Researcher: The target is FlaF, a flagellar biosynthesis regulator from Fodinicurvata. The site is a mostly helical surface, and the binder is a nanobody.

Target sequence: MTDSISPSMSKAYLNAYAQAQSMRSVRSREADIFRRVIWGLKEARKSGERMQTVRAISDARRLWGVVHDSVVHPENHYPDQLKASLASIALTVLREVQSEEPDLDFLISVTASVGEGLDDAPSSSSAENS

Starting nanobody: QVQLQESGGGLVQPGGSLRLSCAASGFIPDIISSRWYRQAPGEEREFVAFIFVKINLTNYADSVKGRFTISRDNGKNTLYLQMNSLKPEDTAVYFCVADRPGGGKSWGQGTQVTVSS

The predicted pose of the binder on its target:
Amino acid sequence: MTDSISPSMSKAYLNAYAQAQSMRSVRSREADIFRRVIWGLKEARKSGERMQTVRAISDARRLWGVVHDSVVHPENHYPDQLKASLASIALTVLREVQSEEPDLDFLISVTASVGEGLDDAPSSSSAENS
Amino acid sequence: QVQLQESGGGLVQPGGSLRLSCAASGFIPDIISSRWYRQAPGEEREFVAFIFVKINLTNYADSVKGRFTISRDNGKNTLYLQMNSLKPEDTAVYFCVADRPGGGKSWGQGTQVTVSS
């Protein structure tokens, strides 16, 4: 008798993945990189400047290349469905950054979806509520 | 090659709802993700929502979050956009888009949504 997680993936599922994967310091570093890439993409969208856009897309490509390589690594022991899902997302994003006209809003939205899962680490420090 | 056809557009009053459909036909490889875009006259095309179909991962543009829901019929290669609490600024031609495995995008022809009192 085995309980199964719903096949639908959501921010909560990405959260559980991030928590299961992270040592505290590794999770914090990964979350910081996602935030920086999202910020760069948002600034490029706001400014419309070509060189800022090229730089932001290059940073996104680098981040998602690392994500892809991590989840396809032979020593990655995460559940198969999660690995396949993250690999699929990473490949879609990597193809988007190579397209003729990369969609900054799409890139921001998908990167934020994954990055928010990494940011949702348990906070025990100033959260003592009693 | 995937052929996409949107339907379900029309005229609705502010606060109303519409459900858009996007049917895929023709040669249909594994569709990894699908999106909705919209374009008002004289404006650039605007991202609305995406779905990664195997894991049902979705997200939305800030302007529609909480009001629009993207989903897919598992058995019919049909993408939906449920639009609630519609506003005049949602007036646009809405397009569905499929991300192809080899790169590039397949676009539908669009369906007009008009929100006016």

How do they meet?

Modeller: All structures and binding effects here are inferred by computation, not measured. Numbering runs sequentially along each chain, without an antibody scheme. The nanobody's Phe47, Phe50 and Phe52 cover a largely hydrophobic target patch that includes Ile89, Thr92, Phe106 and Val110. Around it, binder Arg35 and Lys105 form salt bridges with target Glu96, and binder Tyr37 hydrogen-bonds to target Asp103.

Researcher: Each mutant is compared with the parent sequence, meaning the best design so far. What does N59R do?

Modeller: It ranks far worse. In CDR2, Asn59 hydrogen-bonds to target Ser109 and Ser113, including the Ser109 backbone. With arginine, the nanobody cannot be placed reliably. A short amide probably fits a spacing that a long, charged side chain overshoots.

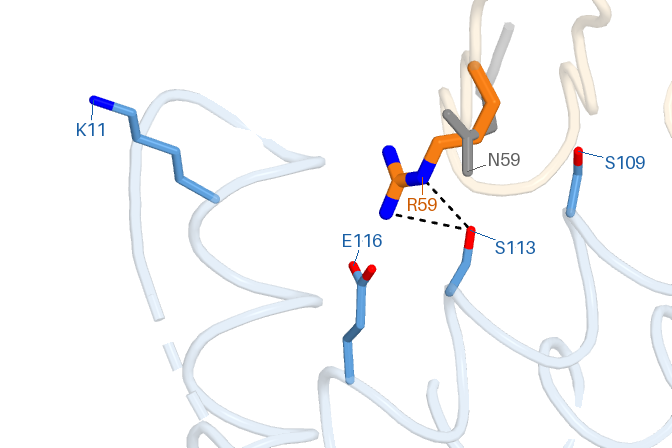
N59R is shown with the old side chain in gray, the new one in orange, and target Lys11, Ser109, Ser113 and Glu116 in blue. Only one of the repeated predictions is pictured each time, with dashes for its possible hydrogen bonds; a bond that most other predictions lack is treated as absent in the text.

Researcher: What about N56Y, in the same loop?

Modeller: That mutant ranks worse. Asn56 has no persistent target contact, yet tyrosine leaves the docking uncertain. No lost interaction explains this.

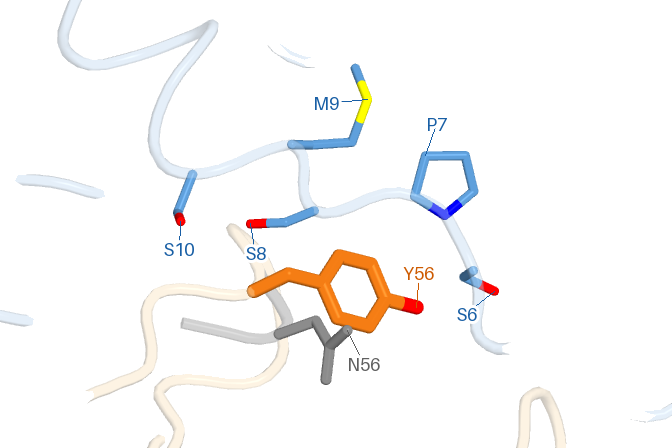
N56Y appears beside target residues Ser6 through Ser10.

Researcher: And L57P, next door?

Modeller: It is predicted to destabilize the complex greatly. Leu57 only grazes target Ile89, but the mutant has no dependable binding arrangement. Proline restricts the backbone and removes its amide hydrogen, which may distort CDR2.

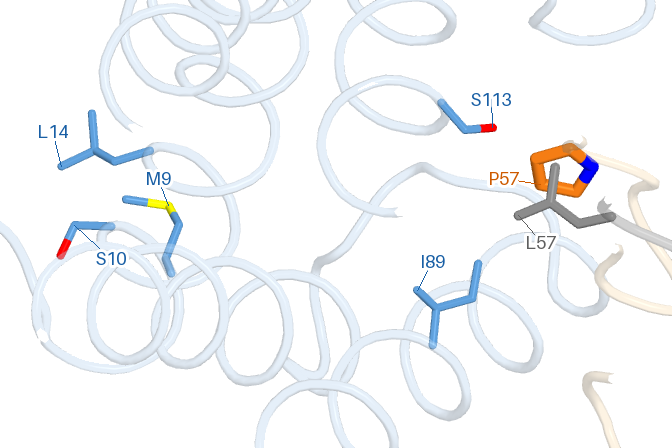
L57P is drawn with target Leu14, Ile89 and Ser113.

Researcher: How does F52L/N56T fare?

Modeller: It ranks far worse, and its placement is unclear. Phe52 in CDR2 lies against target Ile89, Thr92 and Val110, while Asn56 has no regular partner. Leucine may cover that patch less fully than the ring, though the two swaps cannot be separated here.

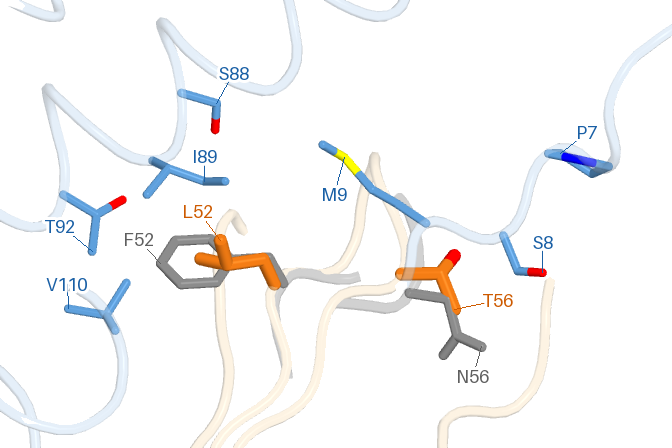
F52L/N56T is laid onto the parent's pose, near target Ile89, Thr92 and Val110.

Researcher: What happens with R35Y in CDR1?

Modeller: A large destabilization is predicted. Arg35 pairs with target Glu96 and rests against Phe106, whereas the tyrosine mutant finds no convincing fit. Tyrosine offers packing surface but no positive charge, so the missing salt bridge is a likely cause.

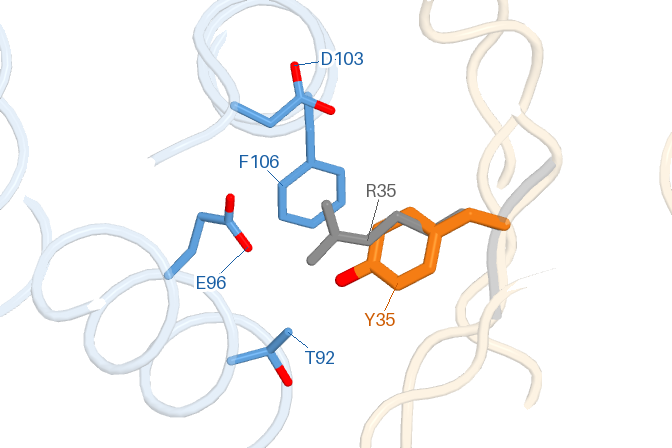
R35Y is overlaid on the parent's pose, with target Glu96, Asp103 and Phe106.

Researcher: And I32D, also in CDR1?

Modeller: This ranks better and becomes the parent sequence. Ile32 only brushes target Ser88 and Thr92, while aspartate hydrogen-bonds to Ser88. This polar edge of the site seems to suit a hydrogen-bond acceptor better than an underused hydrophobic group.

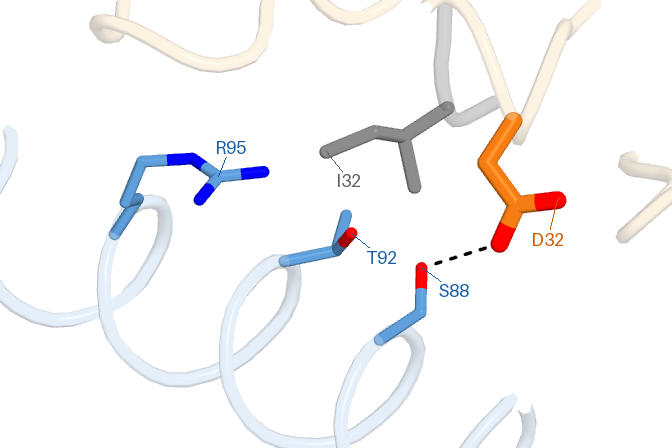
I32D is shown with target Ser88, Thr92 and Arg95.

Researcher: With Asp32 in place, what does L57M/N59Q do?

Modeller: It ranks far worse, with no trustworthy docking. In this parent, Leu57 contacts target Leu14 and Ser113, and Asn59 hydrogen-bonds to Ser113 and the Ser109 backbone. Glutamine's extra carbon could misplace the amide, and methionine is more flexible than leucine. Either swap might be responsible.

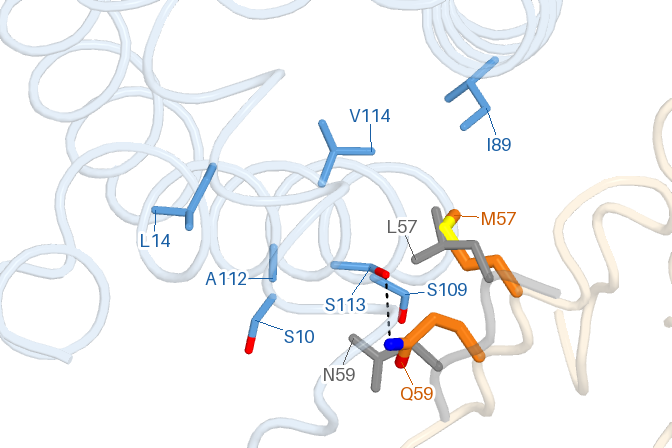
L57M/N59Q appears with target Leu14, Ser109 and Ser113.

Researcher: What about N56G?

Modeller: It is predicted to stabilize the complex, and is carried forward with Asp32. In the parent, Asn56 now lies against target Ile5 and hydrogen-bonds to that residue's backbone, while its own backbone bonds to target Ser10. Glycine keeps none of this consistently, so contacts do not explain the gain. Perhaps its backbone freedom eases the CDR2 turn.

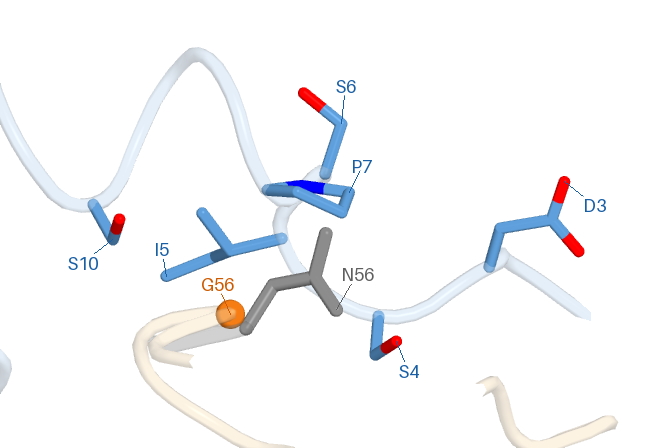
N56G is drawn near target Ile5, Pro7 and Ser10.

Researcher: And G56R at that same position?

Modeller: The mutant ranks worse. Neither residue holds a target contact, and binder Asn59 loses its packing against target Ser109. Replacing glycine may shift the loop enough to affect residues farther along it.

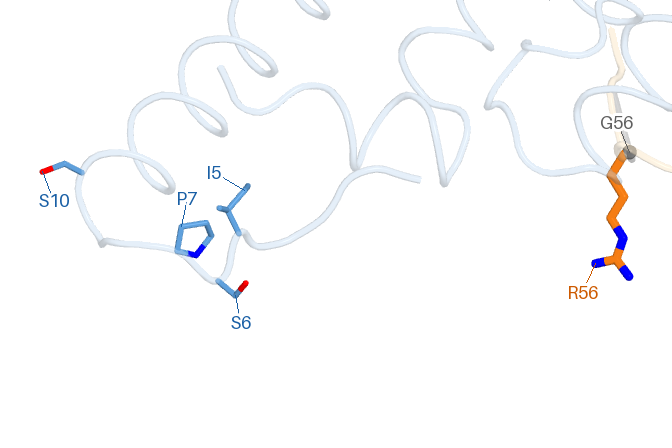
G56R is shown beside target Ile5, Ser6, Pro7 and Ser10.

Researcher: How does F52S compare?

Modeller: It ranks far worse, and the binding geometry becomes uncertain. A small, polar serine is unlikely to replace the ring's coverage of target Ile89, Thr92 and Val110. This single swap shows that position 52 is sensitive in its own right.

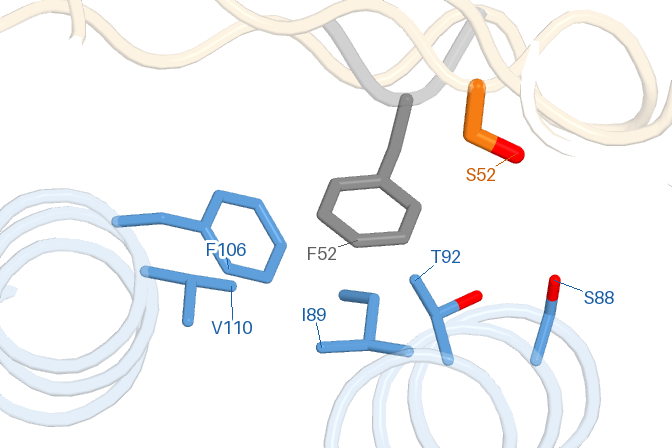
F52S appears with target Ile89, Thr92, Phe106 and Val110.

Researcher: What does G103T do in CDR3?

Modeller: It is predicted to destabilize the complex. Binder Gly103 skims target Arg95, while threonine has no lasting contact. Binder Asp99 gains a salt bridge to Arg95 but stops resting against target Thr92. The new charge pair apparently fails to offset the other changes.

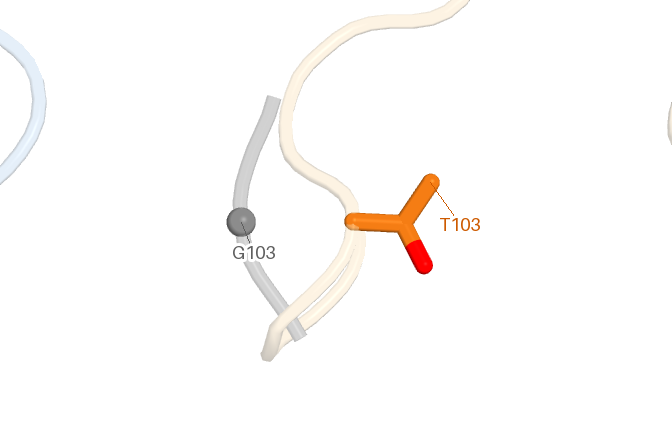
G103T is shown with the old binder laid onto the new pose and no target residue close enough to draw.

Researcher: Back in CDR2, what about L57F?

Modeller: That ranks far worse. Leu57 sits against target Ser113, and with phenylalanine no clear docking emerges. The rigid ring may be too bulky for a place that accommodates leucine.

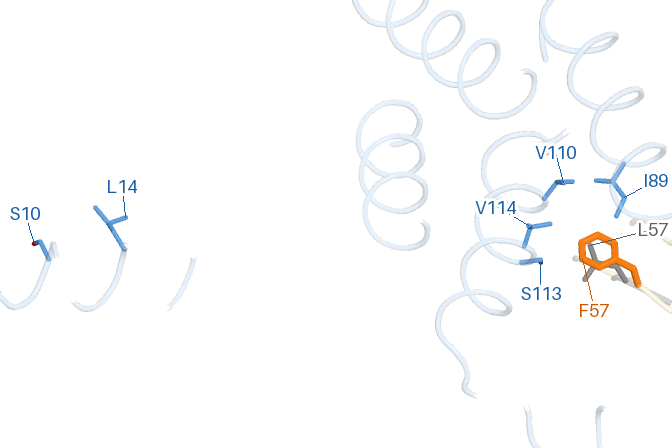
L57F is drawn with target Leu14, Ile89, Ser113 and Val114.

Researcher: And G56S/G103R?

Modeller: The pair ranks worse. Neither new side chain engages the target steadily, and Gly103's light touch on target Arg95 disappears, although binder Asp99 again gains a salt bridge to Arg95. Both positions may prefer glycine's flexibility, but their shares of the loss are unknown.

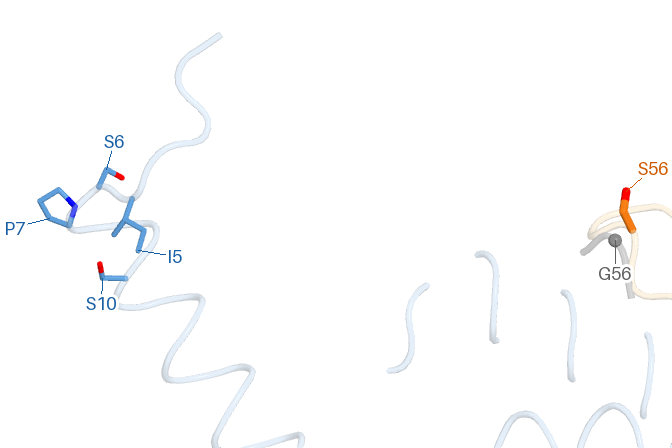
The G56S swap appears near target Ile5, Pro7 and Ser10.

Researcher: What is the effect of I55P?

Modeller: Destabilization is predicted. Isoleucine and proline both lie against target Ser85, so the contacts offer no explanation. Proline's constraint on the CDR2 backbone is one possibility.

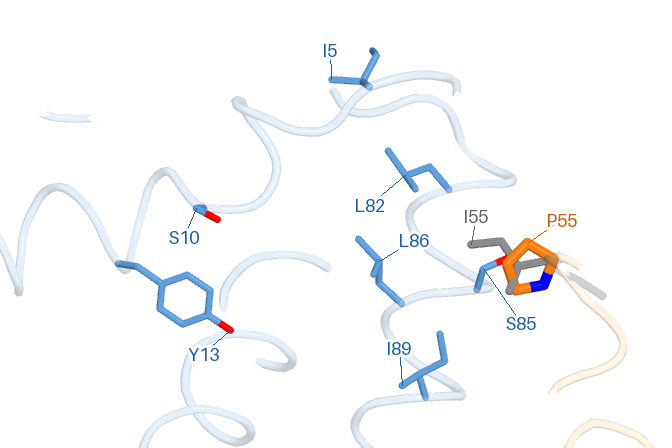
I55P is shown with target Tyr13, Ser85 and Ile89.

Researcher: How about I55S/R100I?

Modeller: It ranks better, and both swaps enter the parent sequence. Ser55 trades isoleucine's packing against target Ser85 for glancing contact with Ser85 and Ile89. In CDR3, Arg100 has no steady partner, while Ile100 lightly meets target Arg95. Binder Asp32 also gains a salt bridge to Arg95. Removing a nearby positive charge may help that pair form, but neither swap is tested alone.

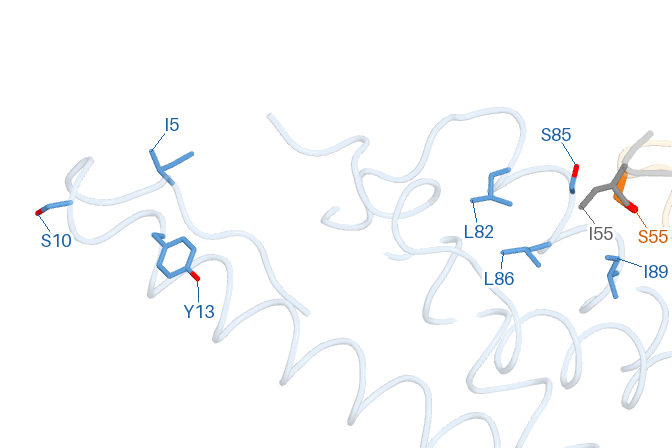
The I55S swap is drawn with target Leu82, Ser85 and Ile89.

Researcher: From that parent, what does L57Q do?

Modeller: It is predicted to destabilize the complex strongly. Glutamine hydrogen-bonds to target Ser113 in place of leucine's packing, and binder Asp32 loses its hydrogen bond to target Ser88. A polar group must shed water to enter an interface, and the new bond may not repay that cost.

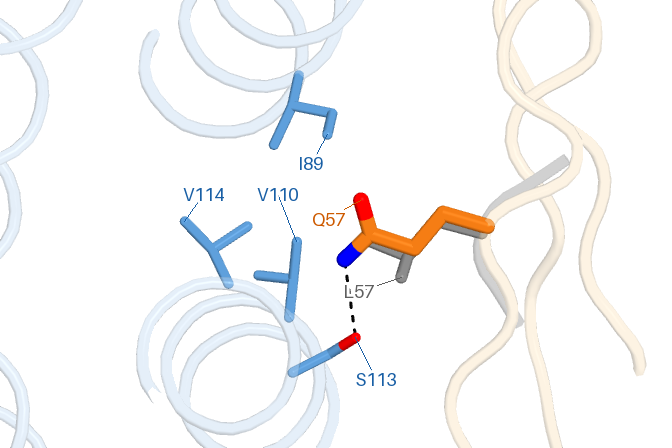
L57Q appears with target Ile89, Val110, Ser113 and Val114.

Researcher: And D32E/I100T?

Modeller: This mutant ranks worse. Glu32 keeps the salt bridge to target Arg95 but lacks the hydrogen bond to Ser88, while Thr100 grazes Arg95 much as isoleucine does. Aspartate's shorter reach may serve both partners better, though the swap at 100 could contribute.

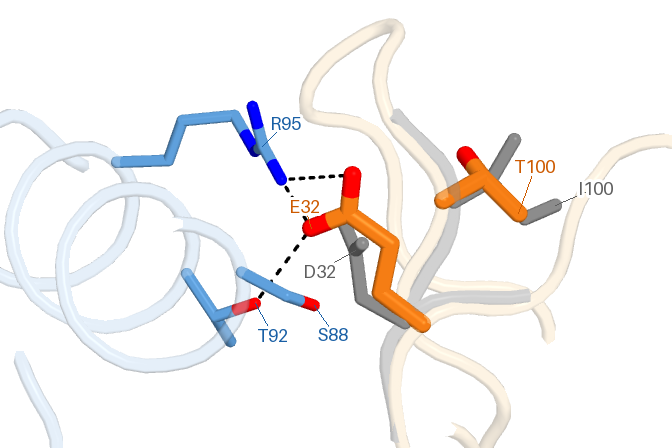
D32E/I100T is shown with the old binder laid onto the new pose, beside target Ser88, Thr92 and Arg95.

Researcher: What about R35N/F52Y?

Modeller: It ranks far worse and cannot be docked with confidence. Asparagine lacks the charge and reach that Arg35 brings to target Glu96 and Phe106. Tyrosine adds a hydroxyl where Phe52 meets target Ile89, Thr92 and Val110. Either change could be costly.

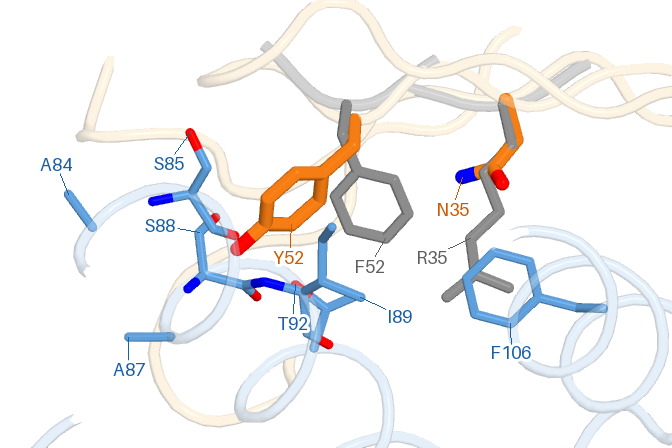
R35N/F52Y is laid onto the parent's pose, with target Ser88, Ile89, Thr92 and Phe106.

Researcher: Which design is best overall?

Modeller: The one carrying I32D/I55S/N56G/R100I. It ranks far better than the start, and its interface is predicted with confidence.

Final nanobody: QVQLQESGGGLVQPGGSLRLSCAASGFIPDIDSSRWYRQAPGEEREFVAFIFVKSGLTNYADSVKGRFTISRDNGKNTLYLQMNSLKPEDTAVYFCVADIPGGGKSWGQGTQVTVSS

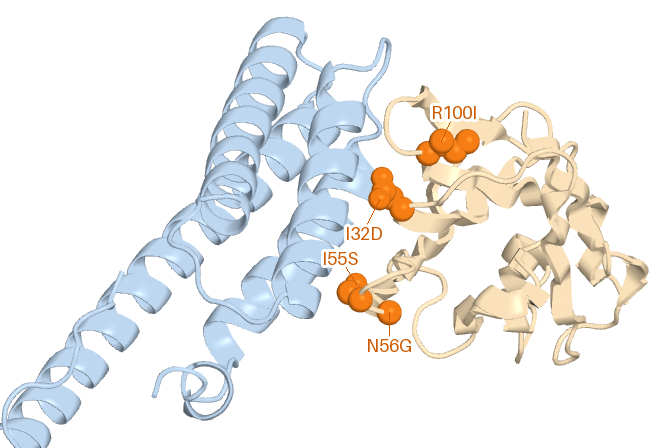
The whole final complex shows the target in pale blue, the binder in pale orange, and side chains that differ from the start as orange spheres.

Researcher: So what does this target want from a binder?

Modeller: The predictions favor an aromatic center bordered by closely fitted polar contacts. Binder Phe52 covers target Ile89, Thr92 and Val110, with Phe47 and Phe50 extending over Phe106 and Ser109. Binder Arg35 supplies a long, positive side chain for target Glu96. Near target Ser113, the preference is for leucine at binder position 57 and asparagine's short amide at 59. Binder Tyr37, Phe47, Phe50 and Lys105 keep their contacts in the final design, but alternatives are untested.

At the edge, the predictions favor a short acid at binder position 32, reaching target Ser88 and Arg95, along with glycine at 56 and 103, and Ser55 together with Ile100. They disfavor shrinking Phe52, removing Arg35's charge, lengthening Asn59, making position 57 aromatic or polar, and putting proline at 55 or 57. A new hydrogen bond or salt bridge does not ensure a better rank, especially when existing contacts are lost with it.